Student: What is the target, and where does the binder sit on it?

Tutor: The target is a DUF2787 domain-containing protein from Gammaproteobacteria. The site is a largely hydrophobic surface formed by strands, helices and a loop, and the binder is a helical minibinder of 76 residues. Every structure here, and every gain, loss or tie, is computed rather than measured.

Student: This is the target sequence: MSLRLCRRSFNFRDPKYTADDGGYHPVEIRLEKDGEYWRFCYITDFCYVGSGYCAELAKDLDFDFDAGVFQNLFGTYPIEQGIEMYQIWEQNFVYYVMIAKVFDISFSVEE

And this is the starting binder: MSDDDDLDLSDAGFFRRMRNIMDDFIKYAEEVAEEDGRDLELATAAALLELLQQGSRGERTSDPEAFKEKIREILR

Predicted complex (target, then binder):
């Protein structure tokens, strides 16, 4: 009962992003409080896949620290194989959030 | 031997460092926002980004005031 971990999700959304017009991919970052400390659970970047009315938002890149895997549209790999992609992604993401300011940012708390 | 991975030079060490965490970074973001009159959402995002970058660099900040200064640097 008292072992319930506090989780926080951070959502970054470009309100102009659509399948037809493009834009900046949505991002979700989840952290979990484990005792006195926070740790990253995953970082997920999404994109539309498909065309027209069939387009659906799907995971484009997923760094799952809890499971130790990296996932893209082609498959799932040990997370260590995603280091180069993560470094490129991180550099771009920091720029989009703080410099280009393309995202609406929201936070949620989960039990 | 300790479970400290900050000396690990491998790619596996990189992602283990991303699991490194900090005491209550949300609280420090709230303090910076209050103290500096800055937007809370932006300060919280800056704190999150600092944690991401510290993981990538293999750094840890144990001093709350040092971490708050890092937040301020990102906010400008």
């Amino acid at each position: 009962m008292s072992l319930r971990l506090c989780r926080r999700s951070f959502n970054f959304r470009d309100p102009k992003y659509t399948a037809d017009d493009g834009g900046y991919h949505p991002v979700e970052i989840r952290l979990e409080k484990d005792g006195e400390y926070w740790r990253f659970c995953y970082i997920t970047d999404f994109c539309y896949v498909g065309s027209g009315y069939c387009a659906e938002l799907a995971k484009d890149l997923d760094f799952d620290f809890d499971a130790g895997v990296f996932q893209n549209l082609f498959g799932t790999y040990p997370i260590e194989q995603g280091i180069e992609m993560y470094q490129i992604w991180e550099q771009n993401f920091v720029y989009y959030v703080m410099i280009a300011k393309v995202f609406d940012i929201s936070f949620s708390v989960e039990e | 031997m300790s479970d400290d991975d900050d000396l690990d030079l491998s790619d596996a060490g990189f992602f283990r460092r991303m699991r490194n965490i900090m005491d209550d970074f949300i609280k420090y973001a709230e303090e910076v926002a209050e103290e500096d009159g800055r937007d809370l959402e932006l300060a919280t995002a800056a704190a999150l980004l600092e944690l991401l970058q510290q993981g990538s660099r293999g750094e840890r900040t144990s001093d709350p005031e040092a971490f708050k200064e890092k937040i301020r640097e990102i906010l400008r």

How is each step judged?

Tutor: Each step mutates the best binder so far, called the reference, and is compared with it. Only an improvement is carried forward.

Student: Is predicted binding gained or reduced with Met18 to Ile?

Tutor: Gained, by a wide margin. In the binder's first helix, Met18 rests against the target's Phe40 and Phe65. Ile keeps both and adds target Tyr86, so its branched side chain probably fits this aromatic cluster better. Binder Arg19 and Asp23 also gain polar contacts, while binder Leu51 leaves target Phe40. Ile18 enters the reference.

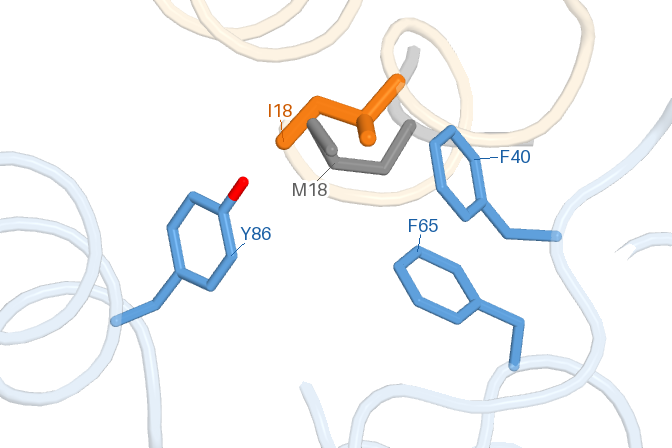
Met18 to Ile beside target Phe40, Phe65 and Tyr86, with the old side chain gray, the new one orange and the target's residues blue. Here and below, any dashes link polar atoms that lie close in one sampled model; a bond that most other predictions lack is treated as absent in the text.

Student: Is modelled binding better after Ile21 to Gln, or not?

Tutor: No, it's worse. This loop residue keeps its backbone hydrogen bond to target Trp38 and its contact with target Phe40, but stops packing against the target's Leu31 and Trp38. A polar amide seems a poor match for that greasy patch.

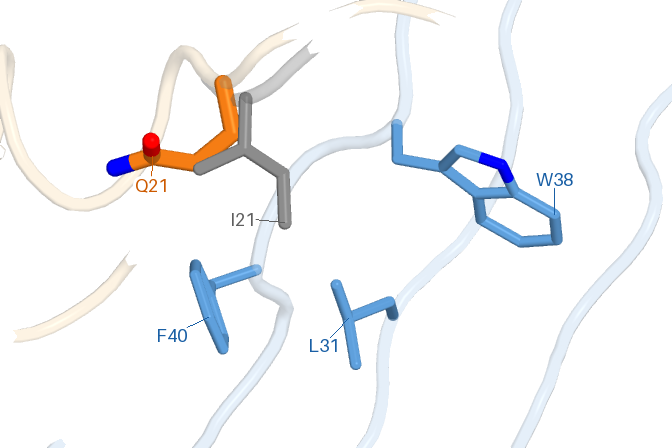
Ile21 to Gln, with target Leu31, Trp38 and Phe40.

Student: How does the Leu42 to Glu variant compare in predicted affinity?

Tutor: It falls short of the reference. Leu42, in the binder's third helix, lies against target Met98, and Glu trades that for a salt bridge with target Lys101. The charge pair apparently does not repay the lost hydrophobic contact.

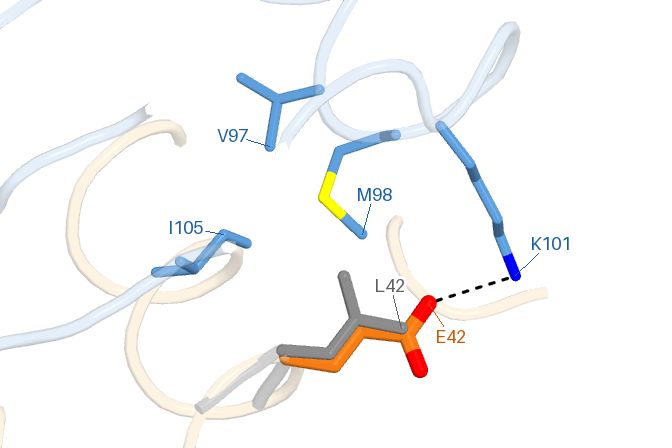
Leu42 to Glu, with target Val97, Met98, Lys101 and Ile105.

Student: Are Met22 to Pro and Ile26 to Val together expected to enhance or reduce affinity?

Tutor: They are expected to do neither, so the reference stays. In the binder's loop, Met22 only grazes target Trp38, whereas Pro settles against target Tyr37. In the second helix, Val keeps Ile's contacts with target Arg8 and Trp38.

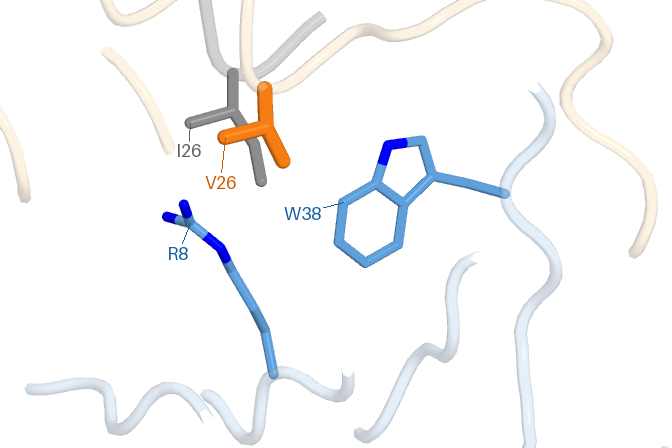
Ile26 to Val, with target Arg8 and Trp38.

Student: What's the likely effect of Met22 to Pro alone?

Tutor: No real change is predicted. Pro again meets target Tyr37, and polar contacts with target Lys33 and Trp38 pass from binder Asp23 to Asp24. The loop seems to accommodate the rigid ring without profiting from it.

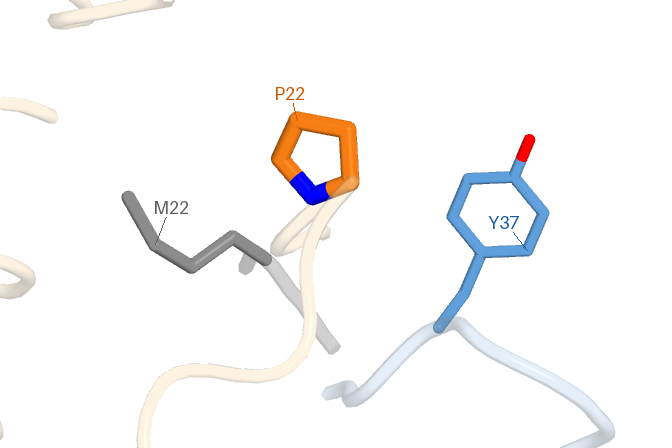
Met22 to Pro, with target Tyr37.

Student: Is computed binding gained or reduced with Asp23 to Ile?

Tutor: Gained. Asp23, in the same loop, has a salt bridge to target Lys33, a contact with target Glu36 and a backbone hydrogen bond to target Trp38. Ile gives these up and merely brushes target Tyr37, so the contacts don't explain the gain. Ile23 joins Ile18 in the reference.

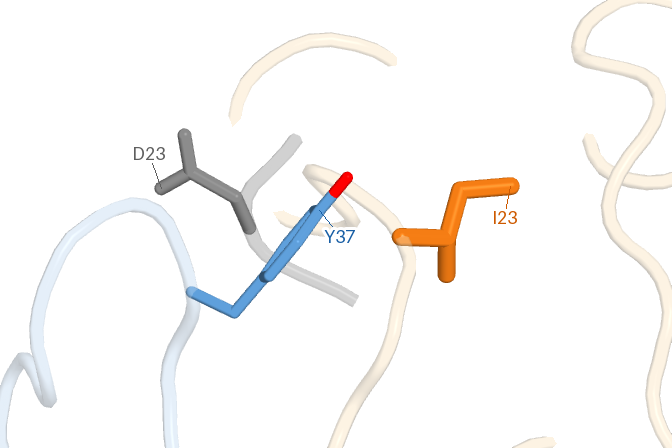
Asp23 to Ile near target Tyr37, with the old binder laid onto the new pose.

Student: Is predicted binding better after Ile18 to Val with Leu52 to Gln, or not?

Tutor: No, it's far worse, and the variant cannot be placed reliably on the target. In the reference, binder Ile18 and the third helix's Leu52 both touch target Phe40. Shrinking one and making the other polar may undo that packing, but the blame cannot be divided.

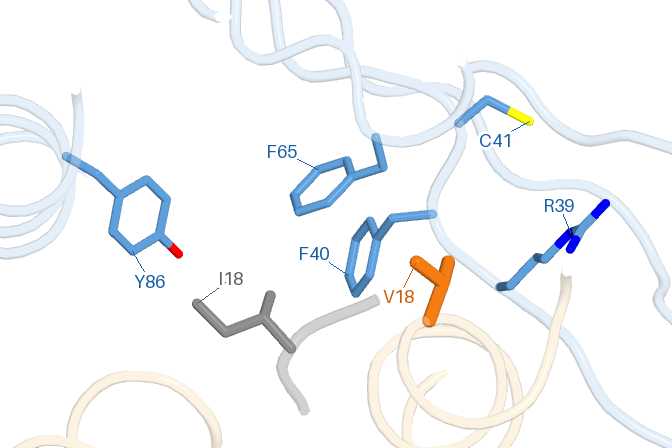
Ile18 to Val, laid onto the earlier design's pose, near target Phe40, Phe65 and Tyr86.

Student: How does a variant with Arg19 to Gln and Glu41 to Phe compare in modelled affinity?

Tutor: It falls far short of the reference, with no trustworthy bound arrangement to inspect. Binder Arg19, in the first helix, normally leans on target Arg39 and Phe65 and forms a salt bridge with target Asp66. Binder Glu41, in the third, lies against target Ile105 and Phe107. The lost charges or the bulky new ring could be responsible.

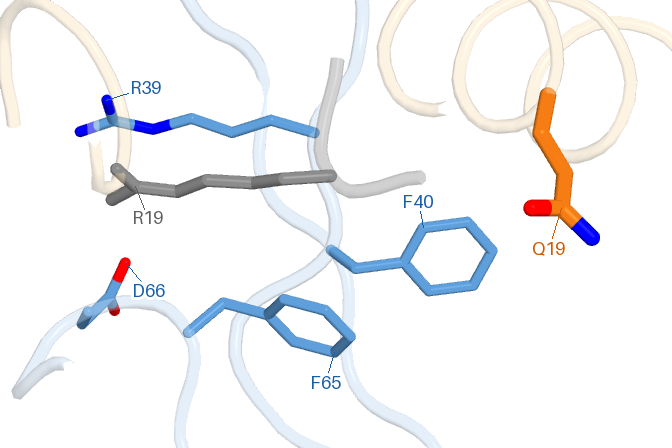
Arg19 to Gln, laid onto the earlier design's pose, near target Arg39, Phe40, Phe65 and Asp66.

Student: Is Ile26 to Val alone expected to be affinity-enhancing or affinity-reducing?

Tutor: Expected to be neither. The shorter side chain loses target Arg8 but holds on to target Trp38, and binder Arg19 and Asp24 pick up polar contacts. Ile's extra carbon appears dispensable.

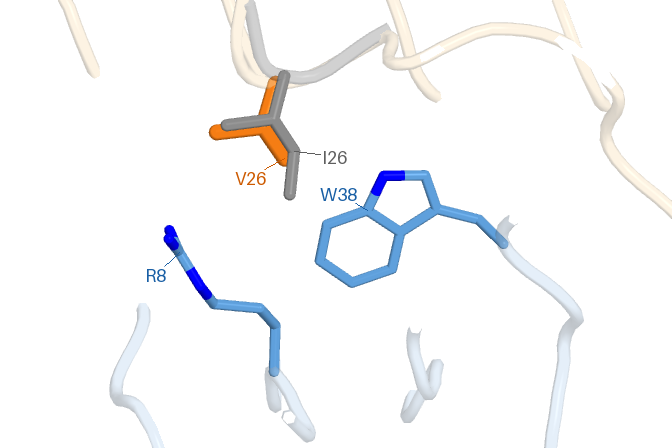
Ile26 to Val beside target Arg8 and Trp38.

Student: What's the likely effect of Met22 to Ser?

Tutor: Likely no real change in computed binding. In the current reference Met22 rests on target Tyr37, which the small, polar Ser hardly reaches. Together with the Pro result, this suggests that the side chain here contributes little.

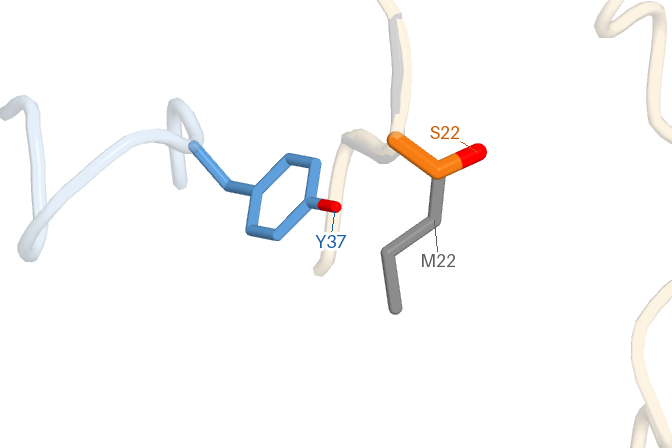
Met22 to Ser, with target Tyr37.

Student: Is predicted binding gained or reduced with Arg19 to Ala plus Ile74 to Met?

Tutor: Neither; it's about unchanged. Ala keeps the backbone hydrogen bond with target Phe40 and the contact with target Phe65. It loses the salt bridge to target Asp66 but also removes a positive charge near target Arg39, and these may cancel. In the binder's fourth helix, Met74 touches target Met98 as Ile does. Arg19 therefore looks nonessential, which casts suspicion on Glu41 to Phe in the earlier pair without proving anything.

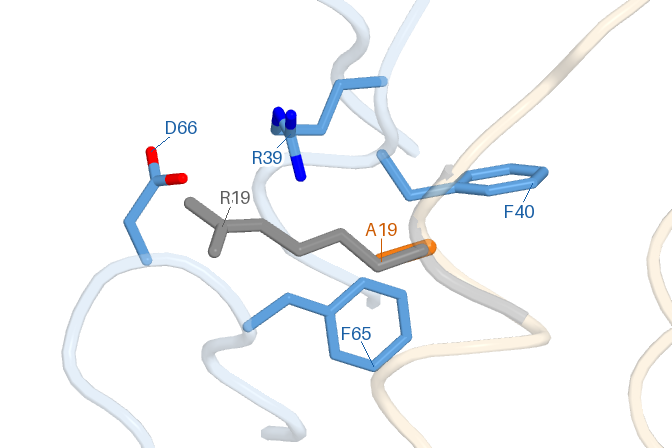
Arg19 to Ala, with target Arg39, Phe40, Phe65 and Asp66.

Student: How does Gln53 to Lys with Ile74 to Val compare in predicted affinity?

Tutor: It matches the reference closely. Lys53, in the binder's third helix, keeps Gln's contact with target Val94, probably through the nonpolar stem that both have. Binder Val74 still reaches target Met98.

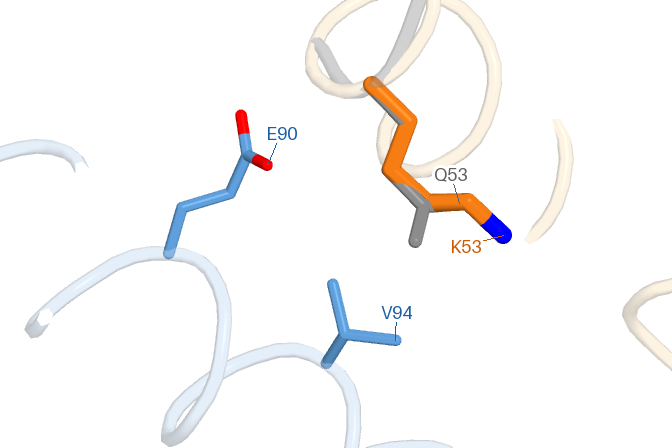
Gln53 to Lys, with target Glu90 and Val94.

Student: Is modelled binding better after Phe15 to Leu, or not?

Tutor: No, it's much worse. From the binder's first helix, Phe15 fills a pocket lined by target Phe63, Phe65, Ile79, Glu80, Gly82, Ile83 and Tyr86. Leu loses the glycine and all the aromatic partners, and binder Ile18 slips off target Phe40. Being hydrophobic seems insufficient here without the reach and flat face of a ring.

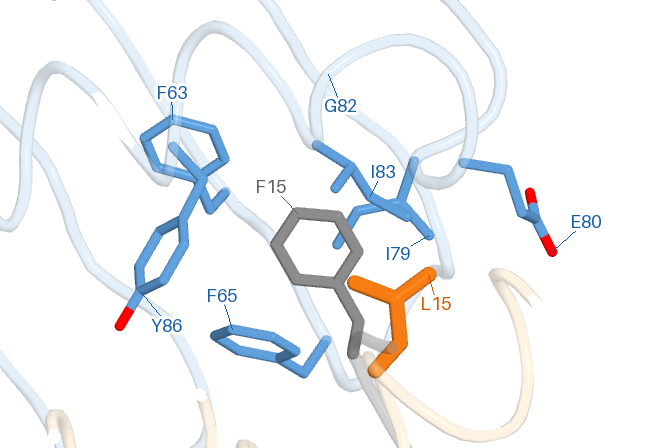
Phe15 to Leu among target Phe63, Phe65, Ile79, Ile83 and Tyr86.

Student: Is Leu52 to Asn expected to enhance or reduce affinity?

Tutor: Expected to reduce it sharply, and no dependable complex emerges. Leu52 sits against target Phe40, where an amide would probably give up its water without finding hydrogen bonds in return. That fits the poor result of the pair containing Leu52 to Gln.

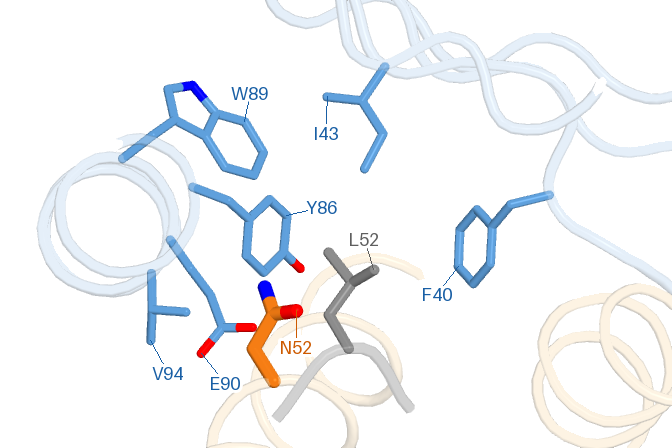
Leu52 to Asn, laid onto the earlier design's pose, near target Phe40, Ile43, Tyr86 and Trp89.

Student: What's the likely effect of Thr44 to Gln with Ile74 to Arg?

Tutor: A gain in binding is predicted. Thr44, in the binder's third helix, touches target Phe10. The longer Gln keeps that, reaches target Phe107 and hydrogen-bonds to target Arg8. Binder Arg74 only skims target Val94 and Met98, while binder Ala46, Leu48 and Gln53 gain contacts with target Met98, Phe12 and Glu90, respectively. Gln's reach is a plausible cause, but neither mutation is tested alone. Both enter the reference.

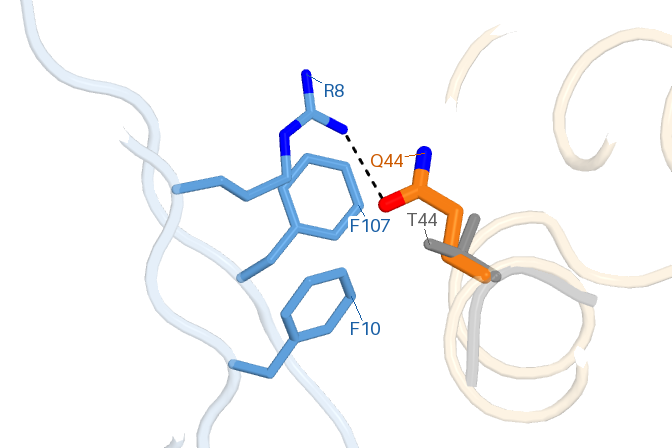
Thr44 to Gln, with target Arg8, Phe10 and Phe107.

Student: Is computed binding gained or reduced with Leu40 to Phe?

Tutor: Neither; it's essentially unchanged. At this position in the binder's third helix, either side chain rests against target Phe107, and the ring finds no additional partner.

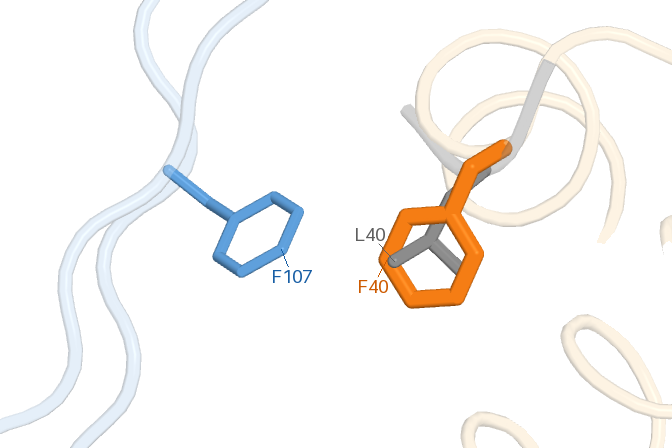
Binder Leu40 to Phe, with target Phe107.

Student: Is predicted binding better after Ser56 to Tyr, or not?

Tutor: No, it's far worse. Ser56, in the binder's third helix, hydrogen-bonds to target Glu90. Tyr instead lies against target Ile83 and Gln87, with a hydrogen bond to the latter. Meanwhile binder Phe14 loses target Gln87, and binder Phe15 loses target Gly82 and Tyr86. The large ring appears to make its contacts by crowding the first helix.

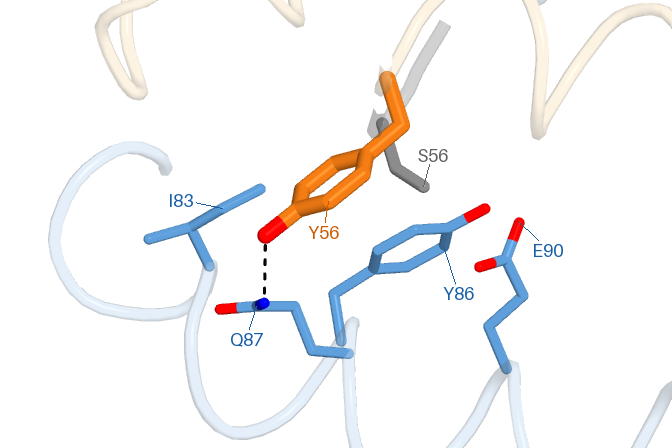
Ser56 to Tyr, with target Ile83, Tyr86, Gln87 and Glu90.

Student: How does Leu42 to Trp with Gln44 to Glu compare in modelled affinity?

Tutor: It is about level with the reference. Trp keeps target Met98 and spreads over target Val97, Lys101 and Ile105. Glu keeps Gln's packing and forms a salt bridge with target Arg8. The richer contacts bring no net benefit, though one mutation could be masking the other.

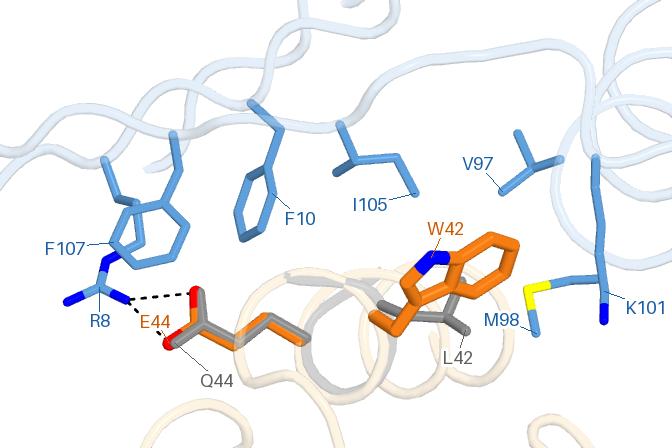
Leu42 to Trp and Gln44 to Glu, with target Arg8, Phe10, Val97, Met98, Lys101, Ile105 and Phe107.

Student: On this reference, is Ile26 to Val expected to enhance or reduce affinity?

Tutor: Again it is expected to do neither. Val retains target Arg8 and Trp38, and binder Asp24 adds a hydrogen bond to that tryptophan. Either branched side chain seems adequate, and Ile stays.

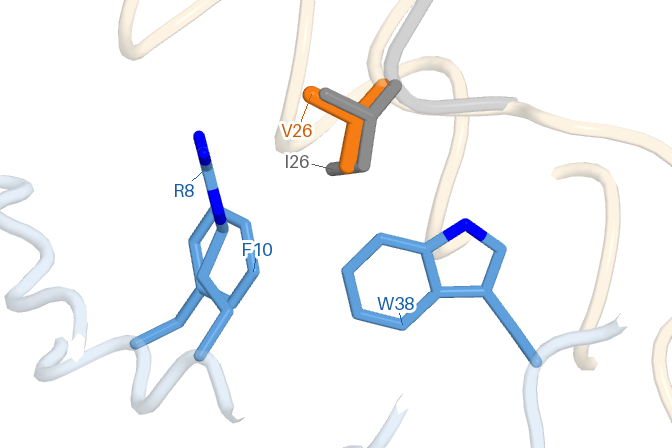
Ile26 to Val, with target Arg8, Phe10 and Trp38.

Student: Which design ranks best overall?

Tutor: The one carrying Met18 to Ile, Asp23 to Ile, Thr44 to Gln and Ile74 to Arg. Its predicted binding is far better than the starting binder's, and its interface is modelled with confidence.

Its sequence is: MSDDDDLDLSDAGFFRRIRNIMIDFIKYAEEVAEEDGRDLELAQAAALLELLQQGSRGERTSDPEAFKEKIRERLR

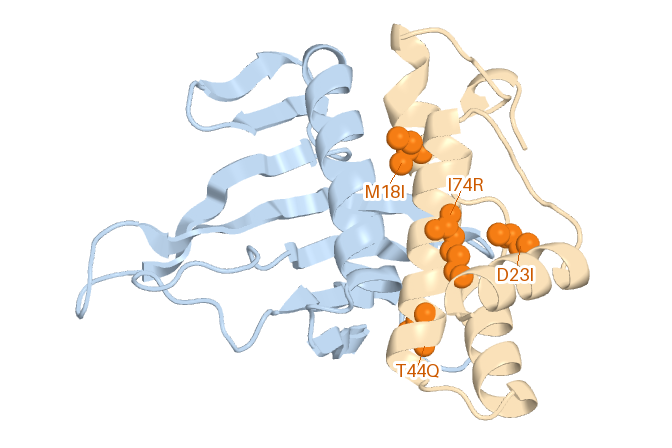
The whole final complex, with the target pale blue, the binder pale orange and the side chains that differ from the start as orange spheres.

Student: So what does this target want from a binder?

Tutor: The predictions favor closely fitted hydrophobic side chains. That means an aromatic ring at binder position 15 for the pocket of target Phe63, Phe65 and Tyr86, with Ile at 18, Ile at 21 and Leu at 52 gathered around target Phe40. Binder Leu48 and Leu49 also lie against broad hydrophobic surfaces, although no step tests them.

Around that core, they favor a nonpolar residue at binder position 42 against target Met98, a small hydrogen-bonding one at 56 facing target Glu90, Ile over Asp at 23, and Gln at 44 together with Arg at 74. Binder positions 22, 26 and 40 tolerate the substitutions tried.

The predictions argue against polar side chains at binder positions 21 and 52, Glu at 42, shrinking 15 to Leu, bulk at 56, and combining Gln at 19 with Phe at 41. They favor preserving the core's fit over collecting extra contacts around it.